Fitting an antibody to ribosome-binding factor A

How does an antibody grip a surface that water already suits so well? This site on ribosome-binding factor A from Actinomycetota is rich in acidic and polar side chains. Covering them means stripping away water, so a binder has to offer suitable charges and hydrogen bonds in return.

The target sequence: MSEPNQRMRRVNSIVRAILAREVEMLDDARLNLVSITGVDTAPNLRTATVYLSALDMSGIDEVVDTLNSNTHRFQAVLGREVRMKYTPVLTFEADPAVISAERIERLLRDLGEEE

The starting antibody Fv: VH: EVQLQQSGPELVKPGASVKMSCKASGYTFTKSYMHWVKQKPGQGLEWIGYILPGNGDTKYNEKFKGKATLTSDKSSSTAYMELSSLTSEDSAVYYCARNLTLAYWGQGTLVTVSA VL: DIVMTQSPATLSVTPGDRVSLSCRASQSVYNNLHWYRQKSHESPRLLIKYYNKLESGIPSRFSGSGSGSDFTLSINSVEPEDVGVYYCQNNLNGLLTFGSGTKLEIK

A model of the two together, with the target as the first chain:
């Protein structure tokens, strides 16, 4: 693997681990079955996108909104615990791969029912 | 597609109560906050409160405690707001809206309080 | 409660003008600042969420900036369809408060 790709994987892994812990520590019942599936931190360390899935993807957009309204807490923890030149501005999103898989499964189920 | 369909206009007398509805479709009703917003003619927006239909949790703007009561019916995917002890100050358009960011709005219910 | 102050109250412009609308919170709301436009006889429409994230389907001439307690909505070339009242809103700690609005009109 190239050296830049390997470095960014390590950054993403560290950020993911800290954020996963902090999401679990939020006292919000809607977050109990939510997991972080990936983190994409920009190489300049100024921004990061955090991807989410849930056991039940219904309501994922409210989970995303809840987490995005708490980015200040997550950024504060990152700033204290990780030595980085910048603390990235976080954006939470539903994992597009999970969204696509559910859409395909729903389409396949609907076609099966018509047979 | 998310749709919020509100009940029709109401003409009511001072001192009475009115209950309006907001029927939701296109998302999982129980997993998203439903907000209510007041707008007097020619004036700005005031947040009334929200309900989480899955467990019935509510939160109210202090100004509307004792005035507004938020409920929901999971089986019909319908949120309700009841306004009590109506006065001319309650004459307004009332909106339902979904999400912490209020990304989806109903068309509004006009309430006119007239002697 | 957090007070949201918008200025100016009314802004009259010519199509093609670049405009900026101000929203100030009485305390820091961090990134929890959202912008809406309400056209006459319509429901409000979300334009920008989390101070600088453009909502899907909103033209790129709209942008948001600021942080903490001072925020700006910019329209880099006003079009006639942009007439309406613009509201900012914060949702910090699950309490939603709107600004008083800025009315944008064409001269």
């Amino acid at each position: 693997m190239s050296e830049p790709n390997q470095r960014m994987r390590r950054v993403n892994s560290i950020v993911r681990a800290i954020l996963a812990r902090e999401v679990e520590m939020l006292d919000d019942a809607r977050l109990n079955l939510v997991s972080i599936t990936g983190v994409d931190t920009a190489p300049n360390l100024r921004t990061a996108t955090v991807y989410l899935s849930a056991l039940d993807m219904s309501g994922i957009d409210e989970v995303v909104d809840t987490l995005n309204s708490n980015t200040h807490r997550f950024q504060a923890v990152l700033g204290r615990e990780v030595r980085m030149k910048y603390t990235p501005v976080l954006t939470f999103e539903a994992d597009p791969a999970v969204i696509s898989a559910e859409r395909i499964e729903r389409l396949l189920r609907d076609l099966g029912e018509e047979e | 597609e998310v749709q919020l369909q509100q009940s029709g206009p109401e003409l009511v007398k001072p001192g009475a109560s009115v209950k309006m509805s907001c029927k939701a479709s296109g998302y999982t009703f129980t997993k998203s906050y439903m907000h209510w917003v007041k707008q007097k003619p020619g004036q700005g927006l005031e947040w009334i409160g929200y309900i989480l239909p899955g467990n019935g949790d509510t939160k109210y703007n202090e100004k509307f405690k004792g005035k507004a009561t938020l409920t929901s019916d999971k089986s019909s995917s319908t949120a309700y707001m009841e306004l009590s002890s109506l006065t001319s100050e309650d004459s307004a358009v009332y909106y339902c809206a979904r999400n912490l960011t209020l990304a989806y709005w109903g068309q509004g219910t006009l309430v006119t309080v007239s002697a | 409660d957090i007070v949201m102050t918008q200025s100016p109250a009314t802004l009259s412009v010519t199509p093609g003008d670049r405009v900026s609308l101000s929203c100030r919170a009485s305390q820091s709301v961090y990134n929890n600042l959202h912008w809406y436009r309400q056209k006459s006889h319509e429901s409000p429409r979300l334009l920008i969420k989390y101070y600088n994230k453009l909502e899907s389907g909103i033209p790129s001439r709209f942008s948001g900036s600021g942080s903490g307690s001072d925020f700006t909505l910019s329209i880099n070339s006003v079009e006639p369809e942009d007439v309406g009242v613009y509201y900012c809103q914060n949702n910090l700690n699950g309490l939603l408060t709107f600004g008083s609005g800025t009315k944008l009109e064409i001269k």

All structures and binding effects here are computed, not measured, and may be mistaken. HC and LC mark the antibody's heavy and light chains, each numbered sequentially, and residues without either mark belong to the target. Each variant is built on the baseline, the best design up to that point.

1. Suppose HC L100T/LC N31L were present. Would the antibody become a poorer binder? Yes, the prediction is a poorer one. In the baseline, HC Leu100 rests against Asp65 and its backbone hydrogen-bonds to Glu62, while LC Asn31 bonds to Thr71 and the Asn68 backbone. Threonine is shorter, and leucine's side chain cannot hydrogen-bond, so either could hurt. The variant has no reliable modelled placement to settle which.

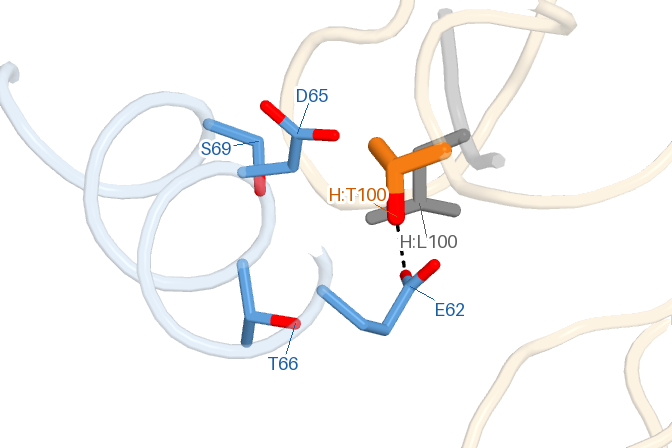
HC L100T near Glu62, Asp65, Thr66 and Ser69, with the old side chain gray, the new one orange and target residues blue. The close-ups each come from a single predicted structure, whose polar contacts are dashed; some don't hold up in repeat predictions, and the text doesn't count them.

2. Would dropping HC Y33D/LC Y50H from the panel mean missing a better binder? No, predicted binding declines sharply. HC Tyr33 contacts Arg30 and Glu62, and LC Tyr50 hydrogen-bonds to Asp65 while lying against Asn68 and Ser69. An aspartate beside Glu62 may be repelled, but the new complex is too uncertain to interpret, and neither substitution can be blamed alone.

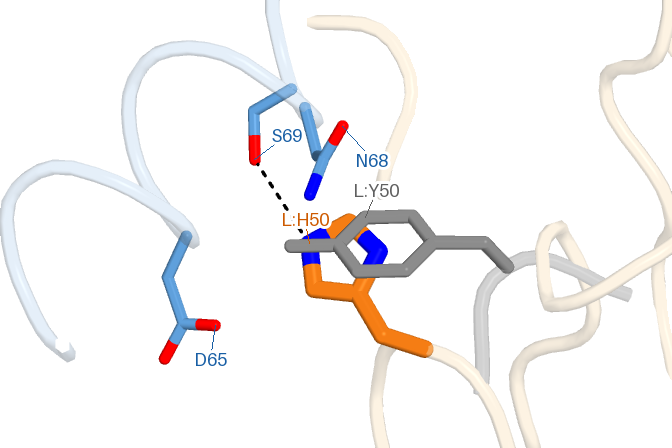
LC Y50H with Asp65, Asn68 and Ser69.

3. Introduce HC N99R/LC Y50L, and what happens to binding? It is predicted to increase. HC Asn99 hydrogen-bonds to Asp65, whereas the longer, positive arginine forms salt bridges with both Asp61 and Asp65. LC Leu50 gives up the tyrosine's bonds to Asp65 but stays against Asn68, and LC Asn31 gains contact with Val89 and the Leu90 backbone. Charge pairing is a plausible cause, though the substitutions are not separated. Both enter the baseline.

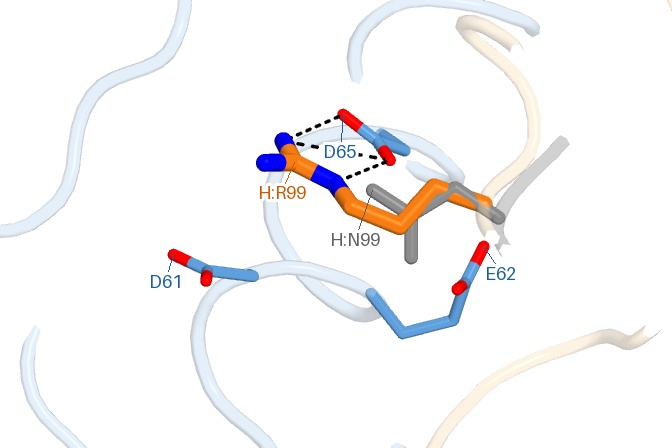
HC N99R with Asp61, Glu62 and Asp65.

4. True or false: LC N93T makes a weaker binder. True, it is predicted to be weaker. LC Asn93 hydrogen-bonds to His72 and pairs backbone to backbone with Ser69, while threonine keeps no lasting contact. Both are polar, but threonine branches close to the backbone, which may spoil the reach or the loop shape needed here.

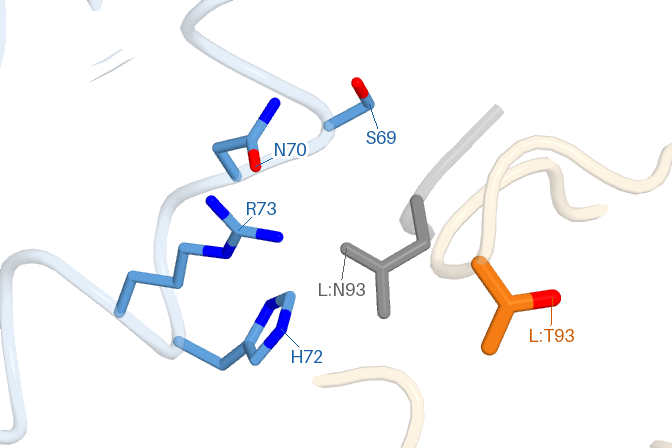
LC N93T with Ser69, Asn70, His72 and Arg73.

5. With HC K31L in place, would binding be poorer? No, it is expected to be about as good as before. Leucine keeps the lysine's contact with Gly59 but loses its salt bridge to Asp56, and the bridge from HC Arg98 to Asp61 also goes. These charge pairs may do little more than repay the cost of shedding water. The baseline keeps lysine.

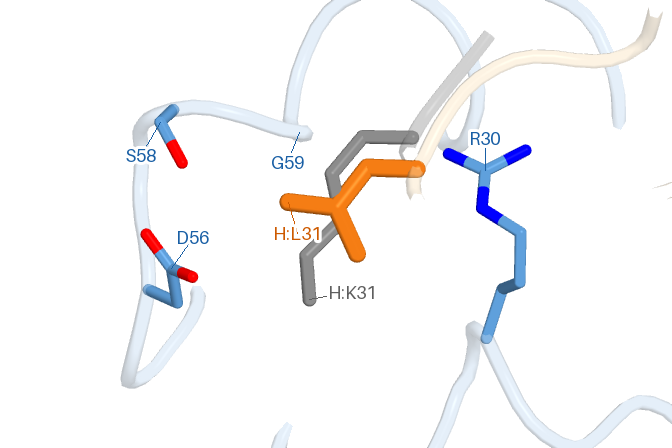
HC K31L with Arg30, Asp56, Ser58 and Gly59.

6. If HC S32R/L100V were left out, would a better binder be lost? No, modelled binding falls steeply. HC Ser32 hydrogen-bonds to Glu62, and HC Leu100 lies against Asp65. Arginine suits the local charge but may be too bulky, and valine may fit worse than leucine. With no trustworthy structure for the variant, both remain guesses.

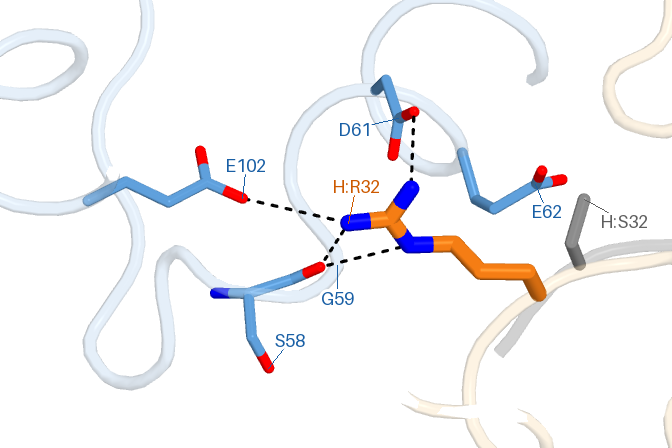
HC S32R with Ser58, Gly59, Asp61, Glu62 and Glu102.

7. What does LC L50V do to binding? Predicted binding decreases. Leucine sits against Asn68, while the shorter valine only grazes Asn68 and Thr91. Elsewhere, HC Thr101 meets Asp65 and LC Lys53 pairs with Glu93, but HC Arg98 loses its bridge to Asp61. The position seems to need leucine's reach, and the new contacts apparently do not compensate.

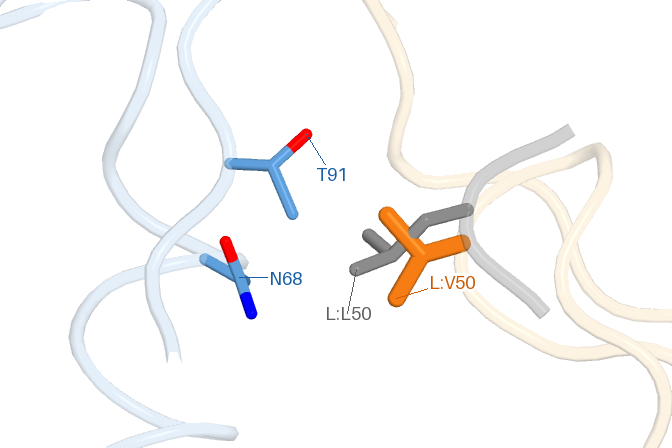
LC L50V with Asn68 and Thr91.

8. True or false: LC L92Y/G94E weakens binding. False, it is predicted to strengthen it. LC Gly94 only brushes Ser69, whereas glutamate forms a salt bridge with Arg30 and a hydrogen bond with Asn70. LC Tyr92 lies against His72, as the leucine does, and LC Asn93 trades its hydrogen bond to His72 for packing. The glutamate offers the more obvious explanation, but the ring may contribute too. Both are carried forward.

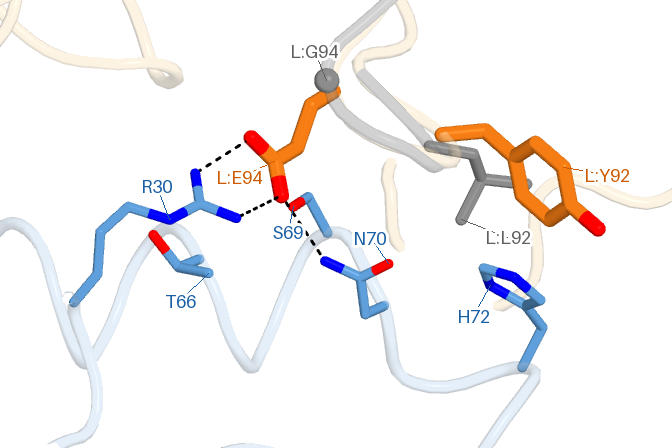
LC G94E and LC L92Y with Arg30, Thr66, Ser69, Asn70 and His72.

9. Suppose the antibody carried HC L100E/LC Y92F. Would it bind more poorly? Yes, according to the prediction. LC Phe92 keeps the tyrosine's contact with His72. HC Glu100 gains a hydrogen bond to Ser69 but, like the leucine, presses against Asp65, now bringing like charges together. That repulsion is a likely cost, although losing the tyrosine hydroxyl could also matter.

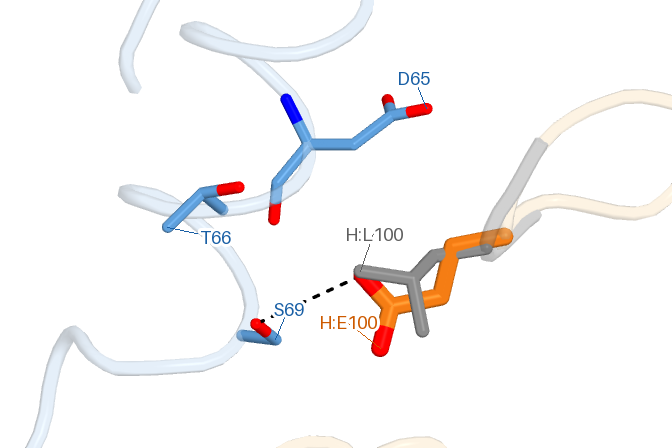
HC L100E with Asp65, Thr66 and Ser69.

10. Would skipping HC Y33S mean passing up a better binder? Yes, it is predicted to bind better. The tyrosine ring lies against Arg30 and Glu62. Serine keeps the backbone bond to Glu62 and adds one from its hydroxyl, while HC Ser32 loses its hold on that residue. HC Tyr50 now hydrogen-bonds to Arg30 and HC Leu52 settles against it, suggesting that removing the ring makes room for them. Serine joins the baseline.

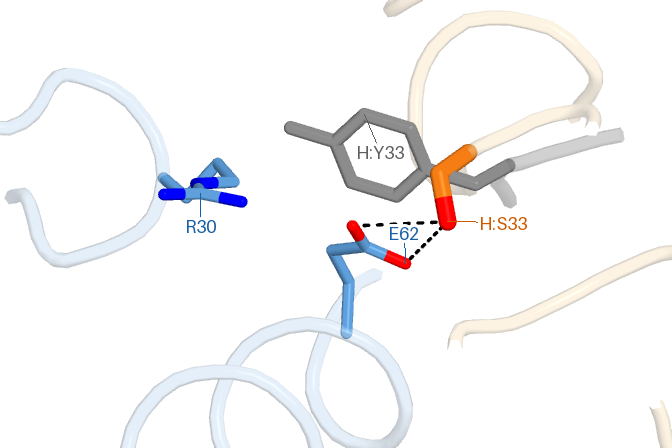
HC Y33S with Arg30 and Glu62.

11. Make the substitution LC N31Q, and how does binding respond? In the model, it stays put. Asparagine contacts Val89 and hydrogen-bonds to Thr91 and the Leu90 backbone. The longer glutamine keeps the Leu90 bond and turns to Asn68 and Thr71, apparently an even exchange of partners for the amide. Asparagine stays.

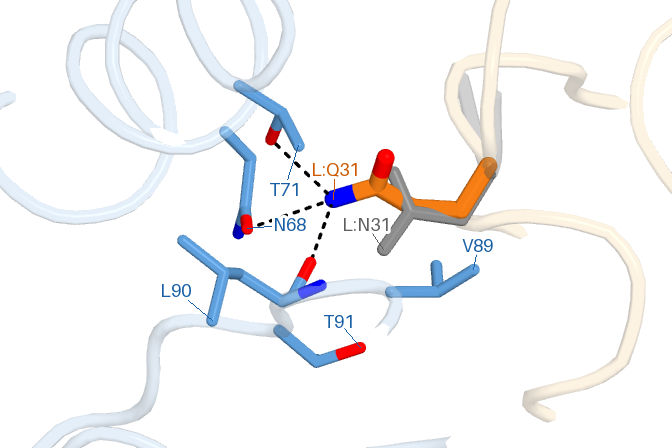
LC N31Q with Asn68, Thr71, Val89, Leu90 and Thr91.

12. True or false: HC N55D gives a weaker binder. False, its predicted binding barely shifts. Asparagine and aspartate both merely skim Ala29, so the added charge probably sits in water at the rim of the interface. The baseline is unchanged.

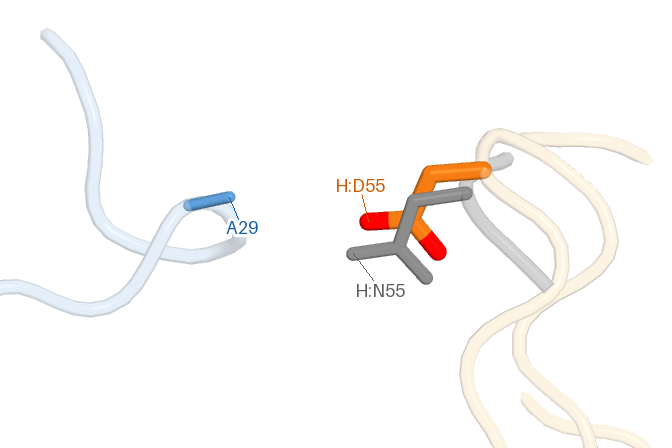
HC N55D beside Ala29.

13. Given HC S33T/LC E94G, would this be a poorer binder? Yes, it is expected to be poorer. Threonine keeps the backbone bond to Glu62 but replaces serine's side-chain bond with simple packing. Glycine gives up the glutamate's links to Arg30 and Asn70, and HC Tyr50 also lets go of Arg30. These losses seem to outweigh relief from the glutamate's closeness to negative Asp28, though each substitution's share is unknown.

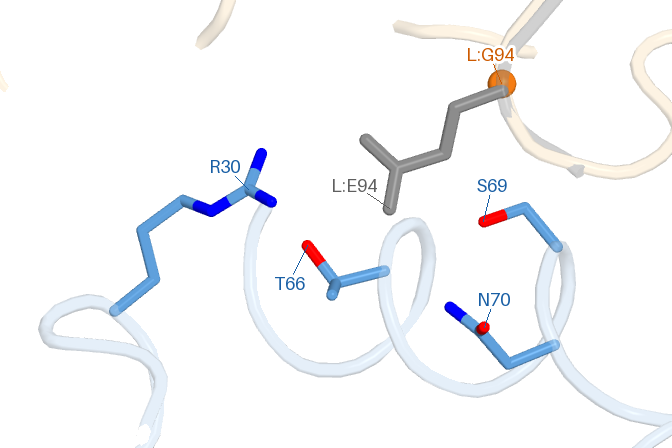
LC E94G with Arg30, Thr66, Ser69 and Asn70.

14. Would removing LC N32A from the panel forfeit a better binder? No, it is predicted to bind about the same. Asparagine hydrogen-bonds to the Asn68 backbone, which alanine hardly reaches. That bond may be worth little more than the ones to water that it replaces. The baseline retains asparagine.

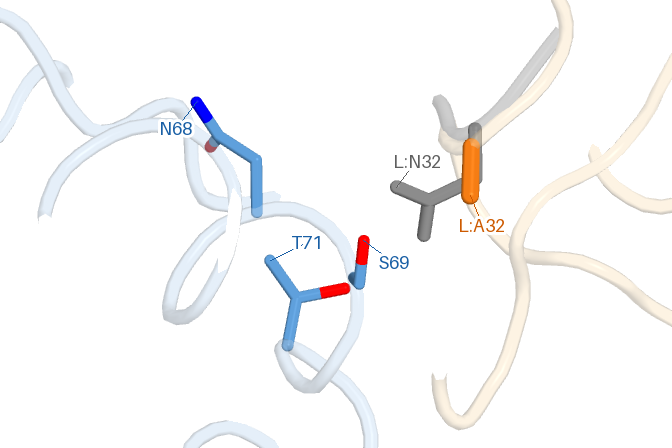
LC N32A with Asn68, Ser69 and Thr71.

15. What happens to binding with HC K31L/L52Y? Computed binding holds about level. HC Leu31 again loses the bridge to Asp56 and keeps Gly59. HC Tyr52 preserves the leucine's contact with Arg30 and extends to Glu62, while HC Thr28 gains a bond to Ser58. Since HC K31L alone changes little on an earlier baseline, the ring probably adds little too. Neither is kept.

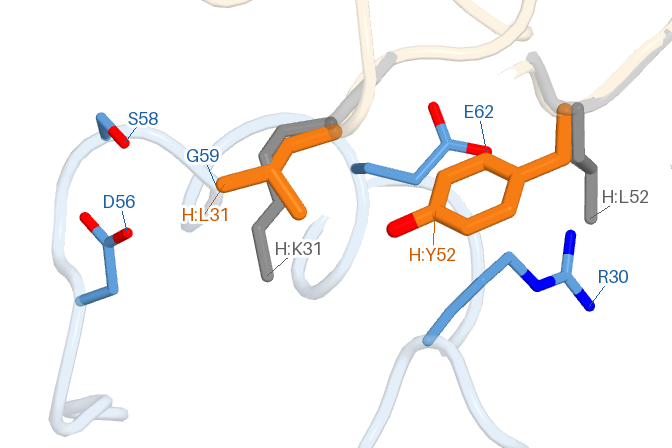
HC K31L and HC L52Y with Arg30, Asp56, Ser58, Gly59 and Glu62.

The best design overall comes from variant 10 and carries HC Y33S/N99R and LC Y50L/L92Y/G94E. It is predicted to bind far better than the starting antibody, and its interface is modelled with confidence.

Its sequence: VH: EVQLQQSGPELVKPGASVKMSCKASGYTFTKSSMHWVKQKPGQGLEWIGYILPGNGDTKYNEKFKGKATLTSDKSSSTAYMELSSLTSEDSAVYYCARRLTLAYWGQGTLVTVSA VL: DIVMTQSPATLSVTPGDRVSLSCRASQSVYNNLHWYRQKSHESPRLLIKLYNKLESGIPSRFSGSGSGSDFTLSINSVEPEDVGVYYCQNNYNELLTFGSGTKLEIK

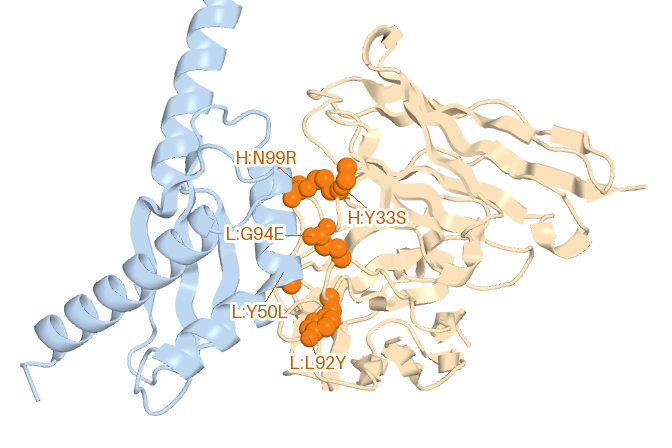
The whole final complex, with the target pale blue, the antibody pale orange and side chains that differ from the start as orange spheres.

So what does this target want? The predictions favor charges matched to its own: arginine at HC 99 facing Asp61 and Asp65, and glutamate at LC 94 facing Arg30 and Asn70. They favor tyrosine at LC 92 against His72 as well, though all of these arrive in paired substitutions. The clearest evidence supports a small serine at HC 33 bonding to Glu62, leucine over valine at LC 50 against Asn68, and asparagine over threonine at LC 93 beside Ser69 and His72.

Leucine at HC 100 is worth keeping, since every variant that replaces it is predicted to bind worse, albeit always with another change present. HC 31, HC 55, LC 31, LC 32 and probably HC 52 tolerate the replacements tried, without gain. The predictions caution against shortening the side chain at LC 50 and, more tentatively, against bulk at HC 32 or acidic residues beside Glu62 and Asp65.